# Fitting a nanobody to a beta-ketoacyl synthase chain length factor

This site poses a problem of mixed chemistry: leucine, isoleucine and valine side chains lie beside charged and polar groups, so a binder must cover greasy surface while giving those groups suitable partners. The target is a beta-ketoacyl synthase chain length factor from Gammaproteobacteria, possibly a single domain of it. All structures and binding outcomes here are computed, not measured.

Target: APLAKLALNTAISSLDGRSADYIVWVSKYGDEAKTLNILQDVLNDQTPSPTQFSTSVHNAISGLYSILCQDDTPSTSLSCSWTEGLIEAYALLKSMPEIKRVLVVAYDEPLPNIYAEAINFPAYAMAAVVTL

Starting nanobody: QVQLVESGGGLVQAGDSLRVSCAGSGFTLRYFALGWFRQAPGKEREFVASITTDGRTNYADSVRGRFTISRDNAESMMYLQMNSLKPEDTAVYYCAAEILLSDPLTSPEDYNYWGQGTQVTVSS

The predicted pose of the binder on its target:
């Protein structure tokens, strides 16, 4: 299954019917080209507002989530590790009093065979709701 | 957030027709593949019908020609029209949904989102 689908299902499952105040998406090696292709296919079936769409193009996984789940929760995407994602969530919780629950979603898959044997792991996604 | 709720089950006689419905909320139905599964007591959940995001359908052999799956994306509804019902159709019927599927899927493991089920009982 596409990595984006795994990440989206993991995020929805982790919320378990509750909401977050902010979502942090993290990926070191995610295939943004494939994610953008999926977003473009979705947008060919519907035309969101220009403001909403332009933000979503820079952050394809966030845009897919917002469209699929009818959820406008603010989010950011980082090219970083899970730990750095948790640090970002902590910073949000400490600096913005209105943010009480932050969903952090990490998703990755091995890079194409440019780096033979450098990193070998199954595609994965994981998520946590972070609070102080 | 993502919720599916079935309705329309009940007790009918063999040969009757029945329409069960599935309401979706907390997501945009048109971007999900949808399916119906059923489970009789003591049996595993089995595939009944599926419909892709672009409207293509697939049916289990046991129901082909008798059951019709449809979707109404504007109303966030999926339906299963069941005609010529048989006692063997007695089961709890579940609706299921999954993100961004272009082809019908027939295994329960392919779907991550499920309703609570509605009982259909067909008496002889």
């Amino acid at each position: 299954a596409p990595l984006a689908k795994l990440a989206l299902n993991t995020a929805i499952s982790s919320l378990d019917g509750r909401s977050a105040d902010y979502i942090v998406w993290v990926s070191k090696y995610g295939d943004e080209a494939k994610t953008l292709n999926i977003l473009q296919d979705v947008l060919n079936d519907q035309t969101p507002s220009p403001t909403q769409f332009s933000t979503s193009v820079h952050n394809a996984i966030s845009g897919l989530y917002s469209i699929l789940c009818q959820d406008d929760t603010p989010s950011t995407s980082l090219s970083c590790s899970w730990t750095e994602g948790l640090i970002e969530a902590y910073a949000l919780l400490k600096s913005m009093p209105e943010i009480k629950r932050v969903l952090v979603v990490a998703y990755d898959e091995p890079l194409p065979n440019i780096y033979a044997e450098a990193i070998n792991f199954p595609a994965y996604a994981m998520a946590a709701v972070v609070t102080l | 957030q993502v919720q599916l709720v079935e309705s329309g089950g009940g007790l009918v006689q063999a040969g009757d027709s029945l329409r069960v419905s599935c309401a979706g909320s907390g997501f945009t139905l048109r971007y999900f593949a949808l399916g119906w599964f059923r489970q009789a007591p003591g049996k595993e959940r089995e595939f009944v019908a599926s419909i892709t995001t672009d409207g293509r359908t697939n049916y289990a052999d046991s129901v082909r020609g008798r059951f019709t799956i449809s979707r109404d994306n504007a109303e966030s509804m999926m339906y299963l029209q069941m005609n010529s019902l048989k006692p063997e159709d007695t089961a709890v019927y579940y609706c299921a949904a999954e993100i961004l599927l272009s082809d019908p899927l027939t295994s329960p493991e392919d779907y991550n989102y499920w309703g609570q089920g509605t009982q259909v009982t067909v008496s002889s």

Numbering is sequential along each chain and follows no antibody scheme. Every edit is to the binder, and each trial is compared with the reference, the best design so far.

## Isoleucine in place of Thr28

Q: Is this variant predicted to bind worse than the reference?

A: Yes, worse. In CDR1, Thr28 hydrogen-bonds to the target's Gln70 and the backbones of Ile67 and Leu68. The variant has no reliable placement on the target; losing the hydroxyl may matter in this background.

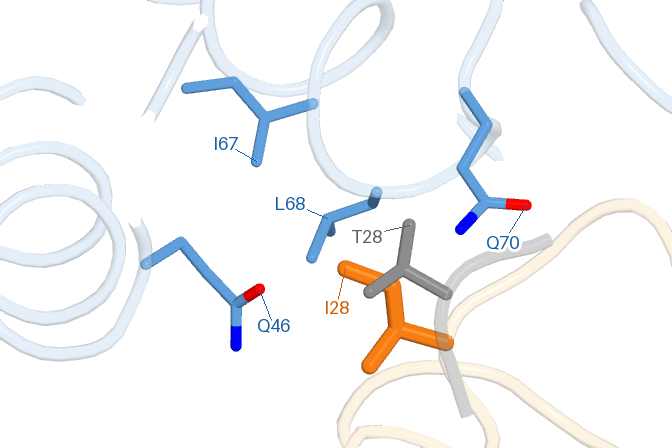
Isoleucine in place of Thr28 near the target's Gln46, Ile67, Leu68 and Gln70, with the old side chain gray, the new orange and target residues blue. Dashes in these pictures mark polar contacts in a single prediction; the text counts only contacts that most of the models share.

## Tyrosine in place of Phe27, phenylalanine in place of Leu100

Q: Where does this pair stand against the reference in predicted binding?

A: Far behind. Phe27, in CDR1, bonds through its backbone to the target's Gln70, while Leu100, in CDR3, grazes the target's Ile38. Both edits add bulk, but the variant's placement is uncertain and this trial cannot separate them.

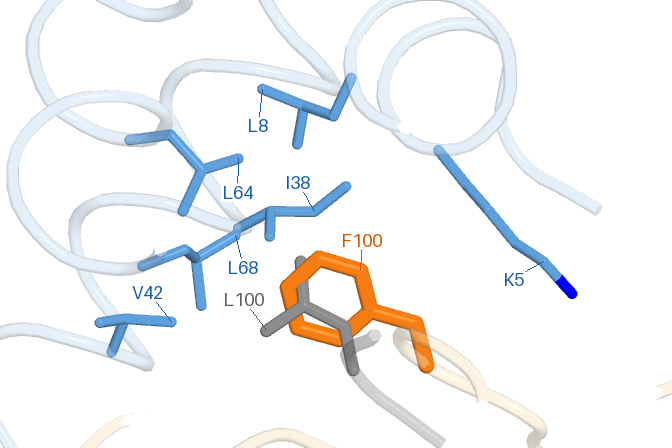
Phenylalanine in place of Leu100, with the target's Ile38, Val42, Leu64 and Leu68.

## Tryptophan in place of Ile99

Q: Does predicted binding survive this edit intact?

A: No, it weakens. Ile99, in CDR3, rests against the target's Leu68. Tryptophan is also hydrophobic but yields no dependable pose, perhaps because its broad ring is the wrong shape.

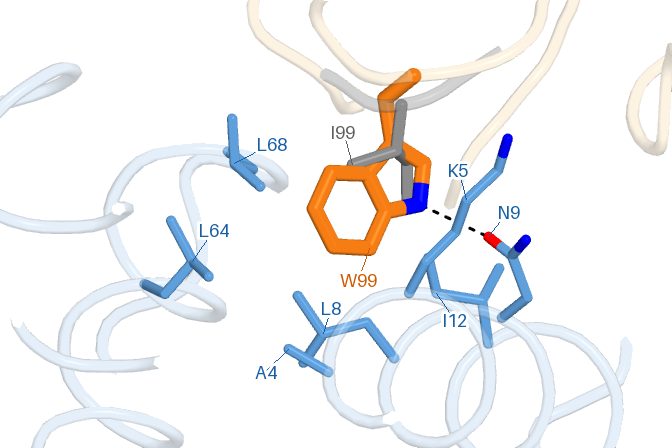
Tryptophan in place of Ile99, with the target's Leu8, Ile12 and Leu68.

## Glutamine in place of Glu98

Q: I'm curious: is the target predicted to be held more firmly after this edit?

A: No, far less firmly. Glu98, in CDR3, lies against the target's Lys5 and hydrogen-bonds to its Asn9. The new contacts are uncertain, but glutamine keeps the size and drops the charge, suggesting that an acid matters beside this lysine.

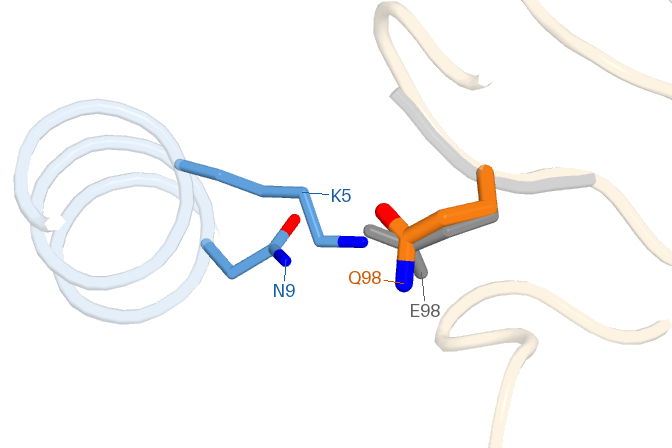
Glutamine in place of Glu98, overlaid on the earlier pose with the target's Lys5 and Asn9.

## Valine in place of Gly26

Q: Is this a better, worse or equivalent binder in the prediction?

A: A much worse binder. Gly26, in CDR1, only brushes the target's Cys69 and Gln70. The variant finds no convincing pose; the loop may need glycine's flexibility or small size.

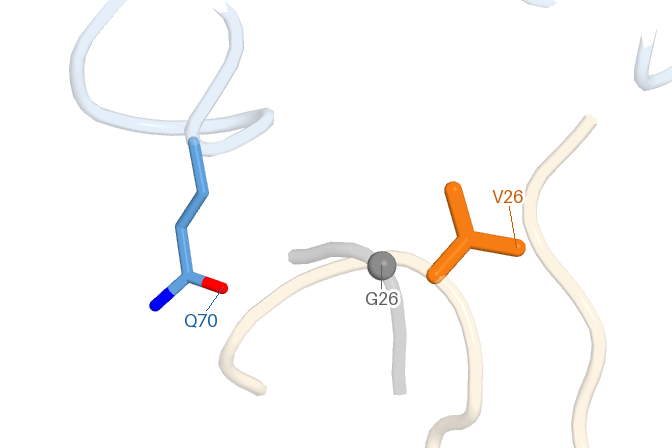
Valine in place of Gly26, with the target's Gln70.

## Tyrosine in place of Phe27, phenylalanine in place of Ile99

Q: Is this variant expected to bind worse than the reference?

A: Yes, far worse. The original residues meet the target's Gln70 and Leu68, respectively, and neither contact can be confirmed afterwards. The added hydroxyl, the new ring or both could be responsible.

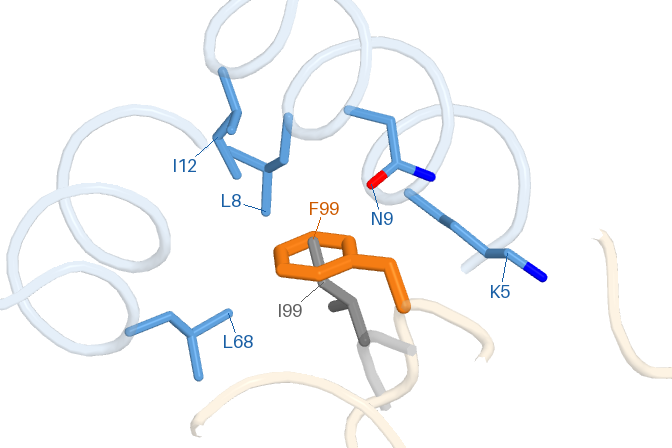
Phenylalanine in place of Ile99, with the target's Leu8, Ile12 and Leu68.

## Valine in place of Ile99

Q: Where does this variant stand in predicted binding?

A: Behind the reference, with an uncertain pose. Valine keeps the branching but is shorter, so it may reach the target's Leu68 less well. Since tryptophan also loses, fit seems to matter more than hydrophobicity alone.

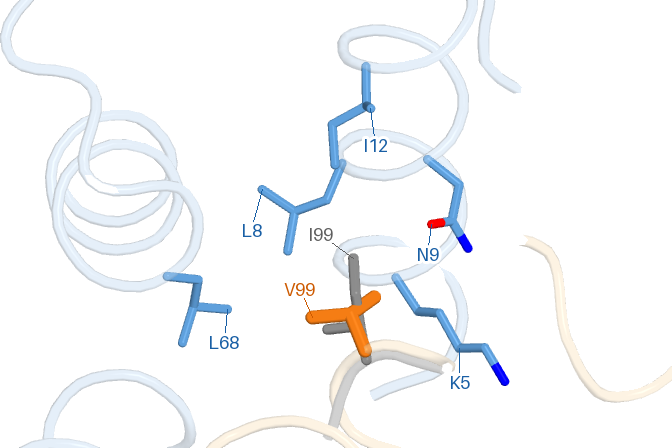
Valine in place of Ile99, with the target's Leu8, Ile12 and Leu68.

## Aspartate in place of Thr28, tyrosine in place of Ile99

Q: Does modelled binding survive these edits intact?

A: No, it weakens sharply, leaving no trustworthy pose. Both positions normally meet the target's Leu68. A charge near that greasy residue could be costly, as could a polar-tipped ring, but their effects are entangled here.

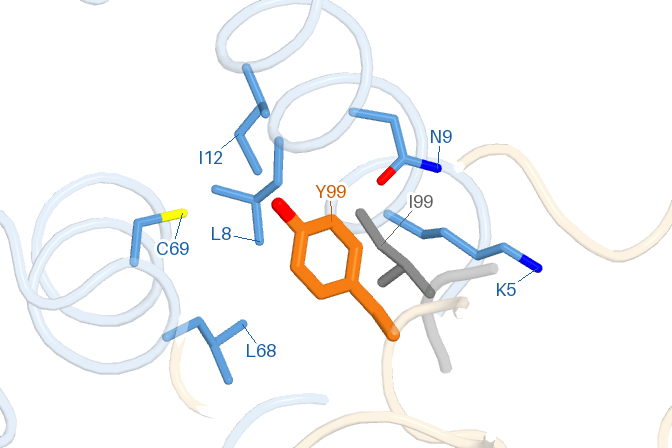
Tyrosine in place of Ile99, with the target's Leu8, Leu68 and Cys69.

## Lysine in place of Gly26, tryptophan in place of Phe27

Q: Does this pair leave the target more firmly bound in the prediction?

A: No, less firmly. Both edits enlarge the stretch of CDR1 beside the target's Cys69 and Gln70. Crowding or a changed loop shape is plausible, though the pose is too doubtful to tell.

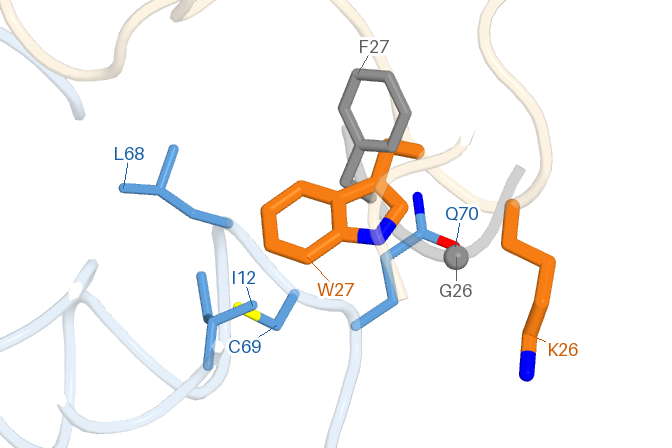
Lysine in place of Gly26 and tryptophan in place of Phe27, with the target's Cys69 and Gln70.

## Asparagine in place of Phe27, threonine in place of Arg30

Q: Is the predicted binder better, worse or equivalent?

A: Much worse. The edits remove a ring that may support CDR1 and a positive charge lying against the target's Asp45. Either loss could matter, and the new contacts cannot be read reliably.

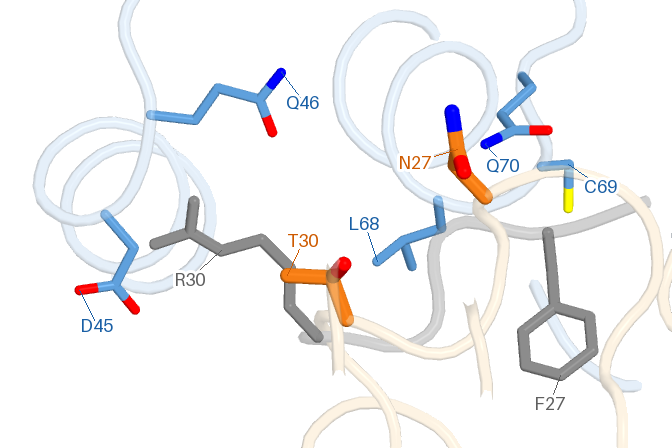
Asparagine in place of Phe27 and threonine in place of Arg30, overlaid on the earlier pose with the target's Asp45 and Gln70.

## Tyrosine in place of Ile99

Q: Is this variant predicted to bind worse than the reference?

A: Yes, far worse, and its placement is unsure. Tyrosine alone thus suffices for a large loss, leaving the earlier role of Asp28 unknown. The surface at the target's Leu68 appears to prefer isoleucine's shape.

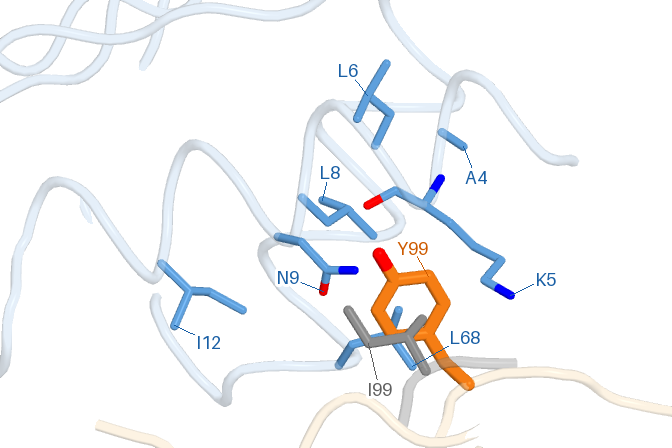
Tyrosine in place of Ile99, with the target's Leu8, Asn9, Ile12 and Leu68.

## Leucine in place of Thr28

Q: Where does this edit leave predicted binding?

A: Behind the reference, without a dependable pose. Like isoleucine, leucine offers no side-chain hydrogen bond to the target's Ile67 backbone or Gln70, and in this background extra hydrophobic surface apparently fails to compensate.

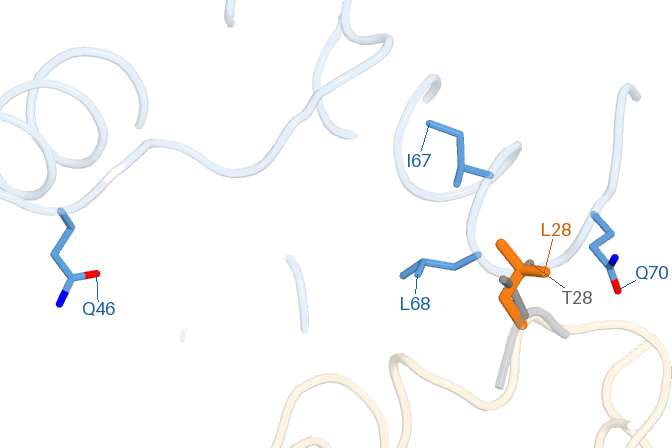
Leucine in place of Thr28, with the target's Gln46, Ile67, Leu68 and Gln70.

## Phenylalanine in place of Leu100

Q: Does predicted binding survive this edit intact?

A: Yes, it is about the same, so the reference stays. Where leucine grazes the target's Ile38, the ring settles against Ile38, Val42, Leu64 and Leu68, yet the broader contact brings no clear gain. The earlier loss with Tyr27 therefore points to that tyrosine or to the combination.

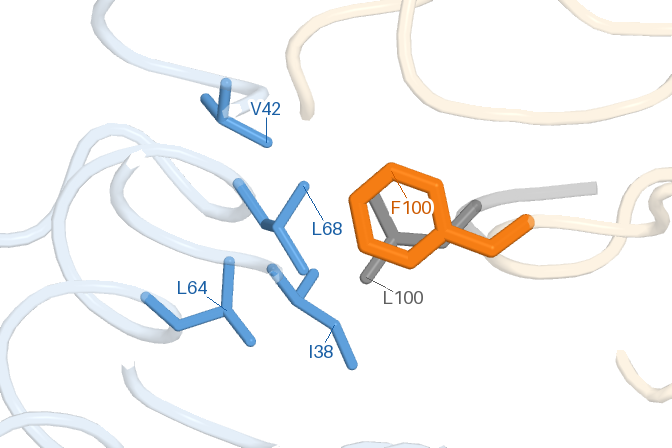
Phenylalanine in place of Leu100, with the target's Ile38, Val42, Leu64 and Leu68.

## Aspartate in place of Leu101

Q: I'm curious: is this variant expected to hold the target more firmly?

A: Yes, more firmly. Leu101, in CDR3, only skims the target's Lys5, whereas aspartate forms a salt bridge with it. That charge pairing probably explains the gain and echoes the result at Glu98. This variant becomes the reference.

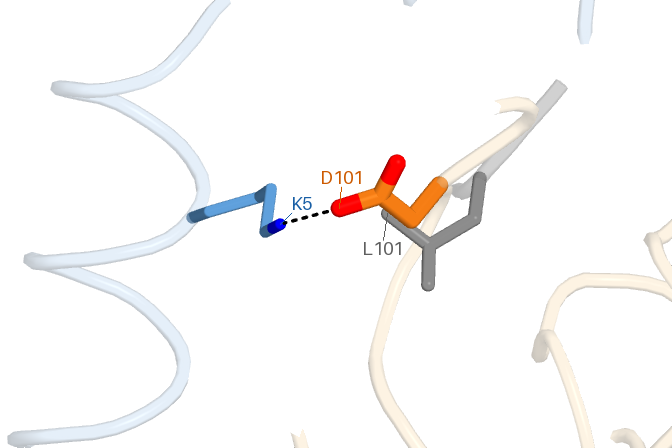
Aspartate in place of Leu101, with the target's Lys5.

## Phenylalanine in place of Leu29, leucine in place of Tyr113

Q: Is this a better, worse or equivalent binder as modelled?

A: A better binder. Position 29, in CDR1, makes no lasting target contact before or after. In CDR3, Leu113 gives up tyrosine's hydrogen bond to the target's Asn9 and its contact with Asn9 and Ile12.

Elsewhere, the binder's Arg30 gains a salt bridge to Asp45, its Val2 meets Cys69 and its Thr28 leans on Leu68, while its Tyr31 leaves Ile67. The benefit may come from these shifts, but neither edit can be credited alone. Both join Asp101 in the reference.

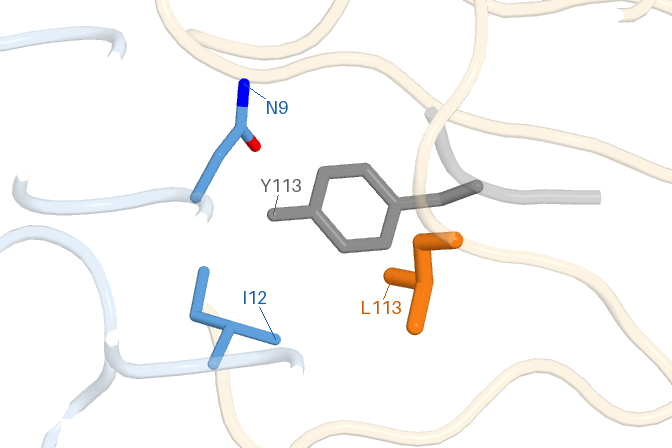
Leucine in place of Tyr113, with the target's Asn9 and Ile12.

## Isoleucine in place of Thr28, arginine in place of Ser107

Q: Is this variant predicted to bind worse than the reference?

A: No, better, and both edits are kept. Ile28 retains the backbone bond to the target's Leu68 and trades threonine's other hydrogen bonds for close contact across Gln46, Ile67, Leu68 and Gln70. Position 107, in CDR3, has no persistent target contact either way, but the binder's Asn112 gains hydrogen bonds to Ser13 and the Asn9 backbone.

Isoleucine alone loses in the starting design, so the difference may lie in Arg107, the intervening edits or both.

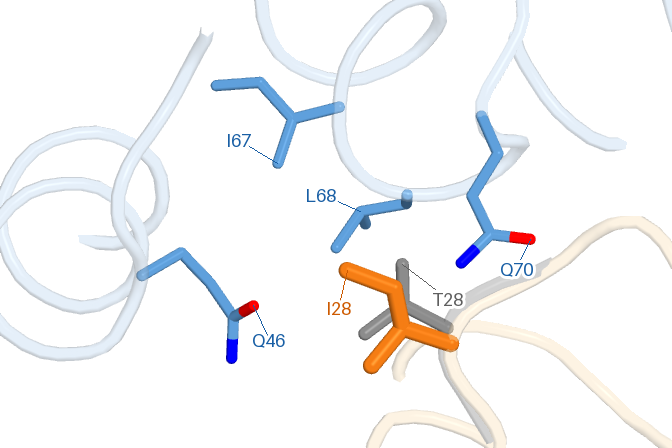
Isoleucine in place of Thr28, with the target's Gln46, Ile67, Leu68 and Gln70.

## What the predictions favor

The best design carries Ile28, Phe29, Asp101, Arg107 and Leu113. It is predicted to bind far better than the start, with moderate confidence in its interface.

Final nanobody: QVQLVESGGGLVQAGDSLRVSCAGSGFIFRYFALGWFRQAPGKEREFVASITTDGRTNYADSVRGRFTISRDNAESMMYLQMNSLKPEDTAVYYCAAEILDSDPLTRPEDYNLWGQGTQVTVSS

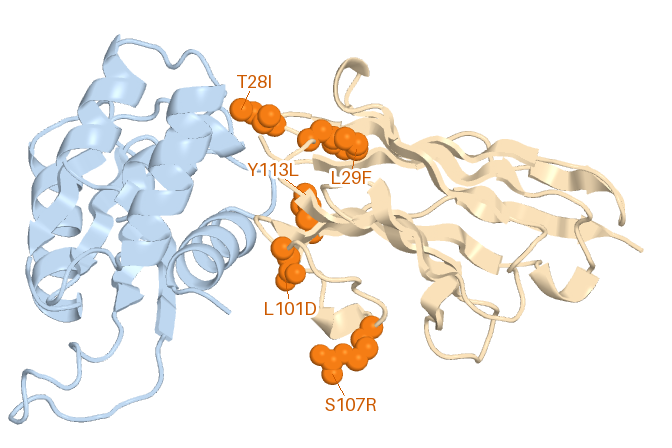
The final complex, with the target pale blue, the binder pale orange and changed side chains as orange spheres.

The predictions favor acids at binder positions 98 and 101, facing the target's Lys5, and isoleucine at 99, against its Leu8 and Leu68. Position 100 accepts leucine or phenylalanine near the target's Ile38. In the best design, the binder's Arg30 and Tyr31 engage Asp45, its Asn112 bonds to Asn9 and Ser13, and position 28 holds a backbone bond to Leu68, with the choice of threonine or isoleucine depending on the rest of the sequence.

They argue against neutralizing the binder's Glu98, shrinking Ile99 or making it aromatic, and replacing Gly26. Keeping Phe27 also looks prudent, although it is only ever changed alongside another residue.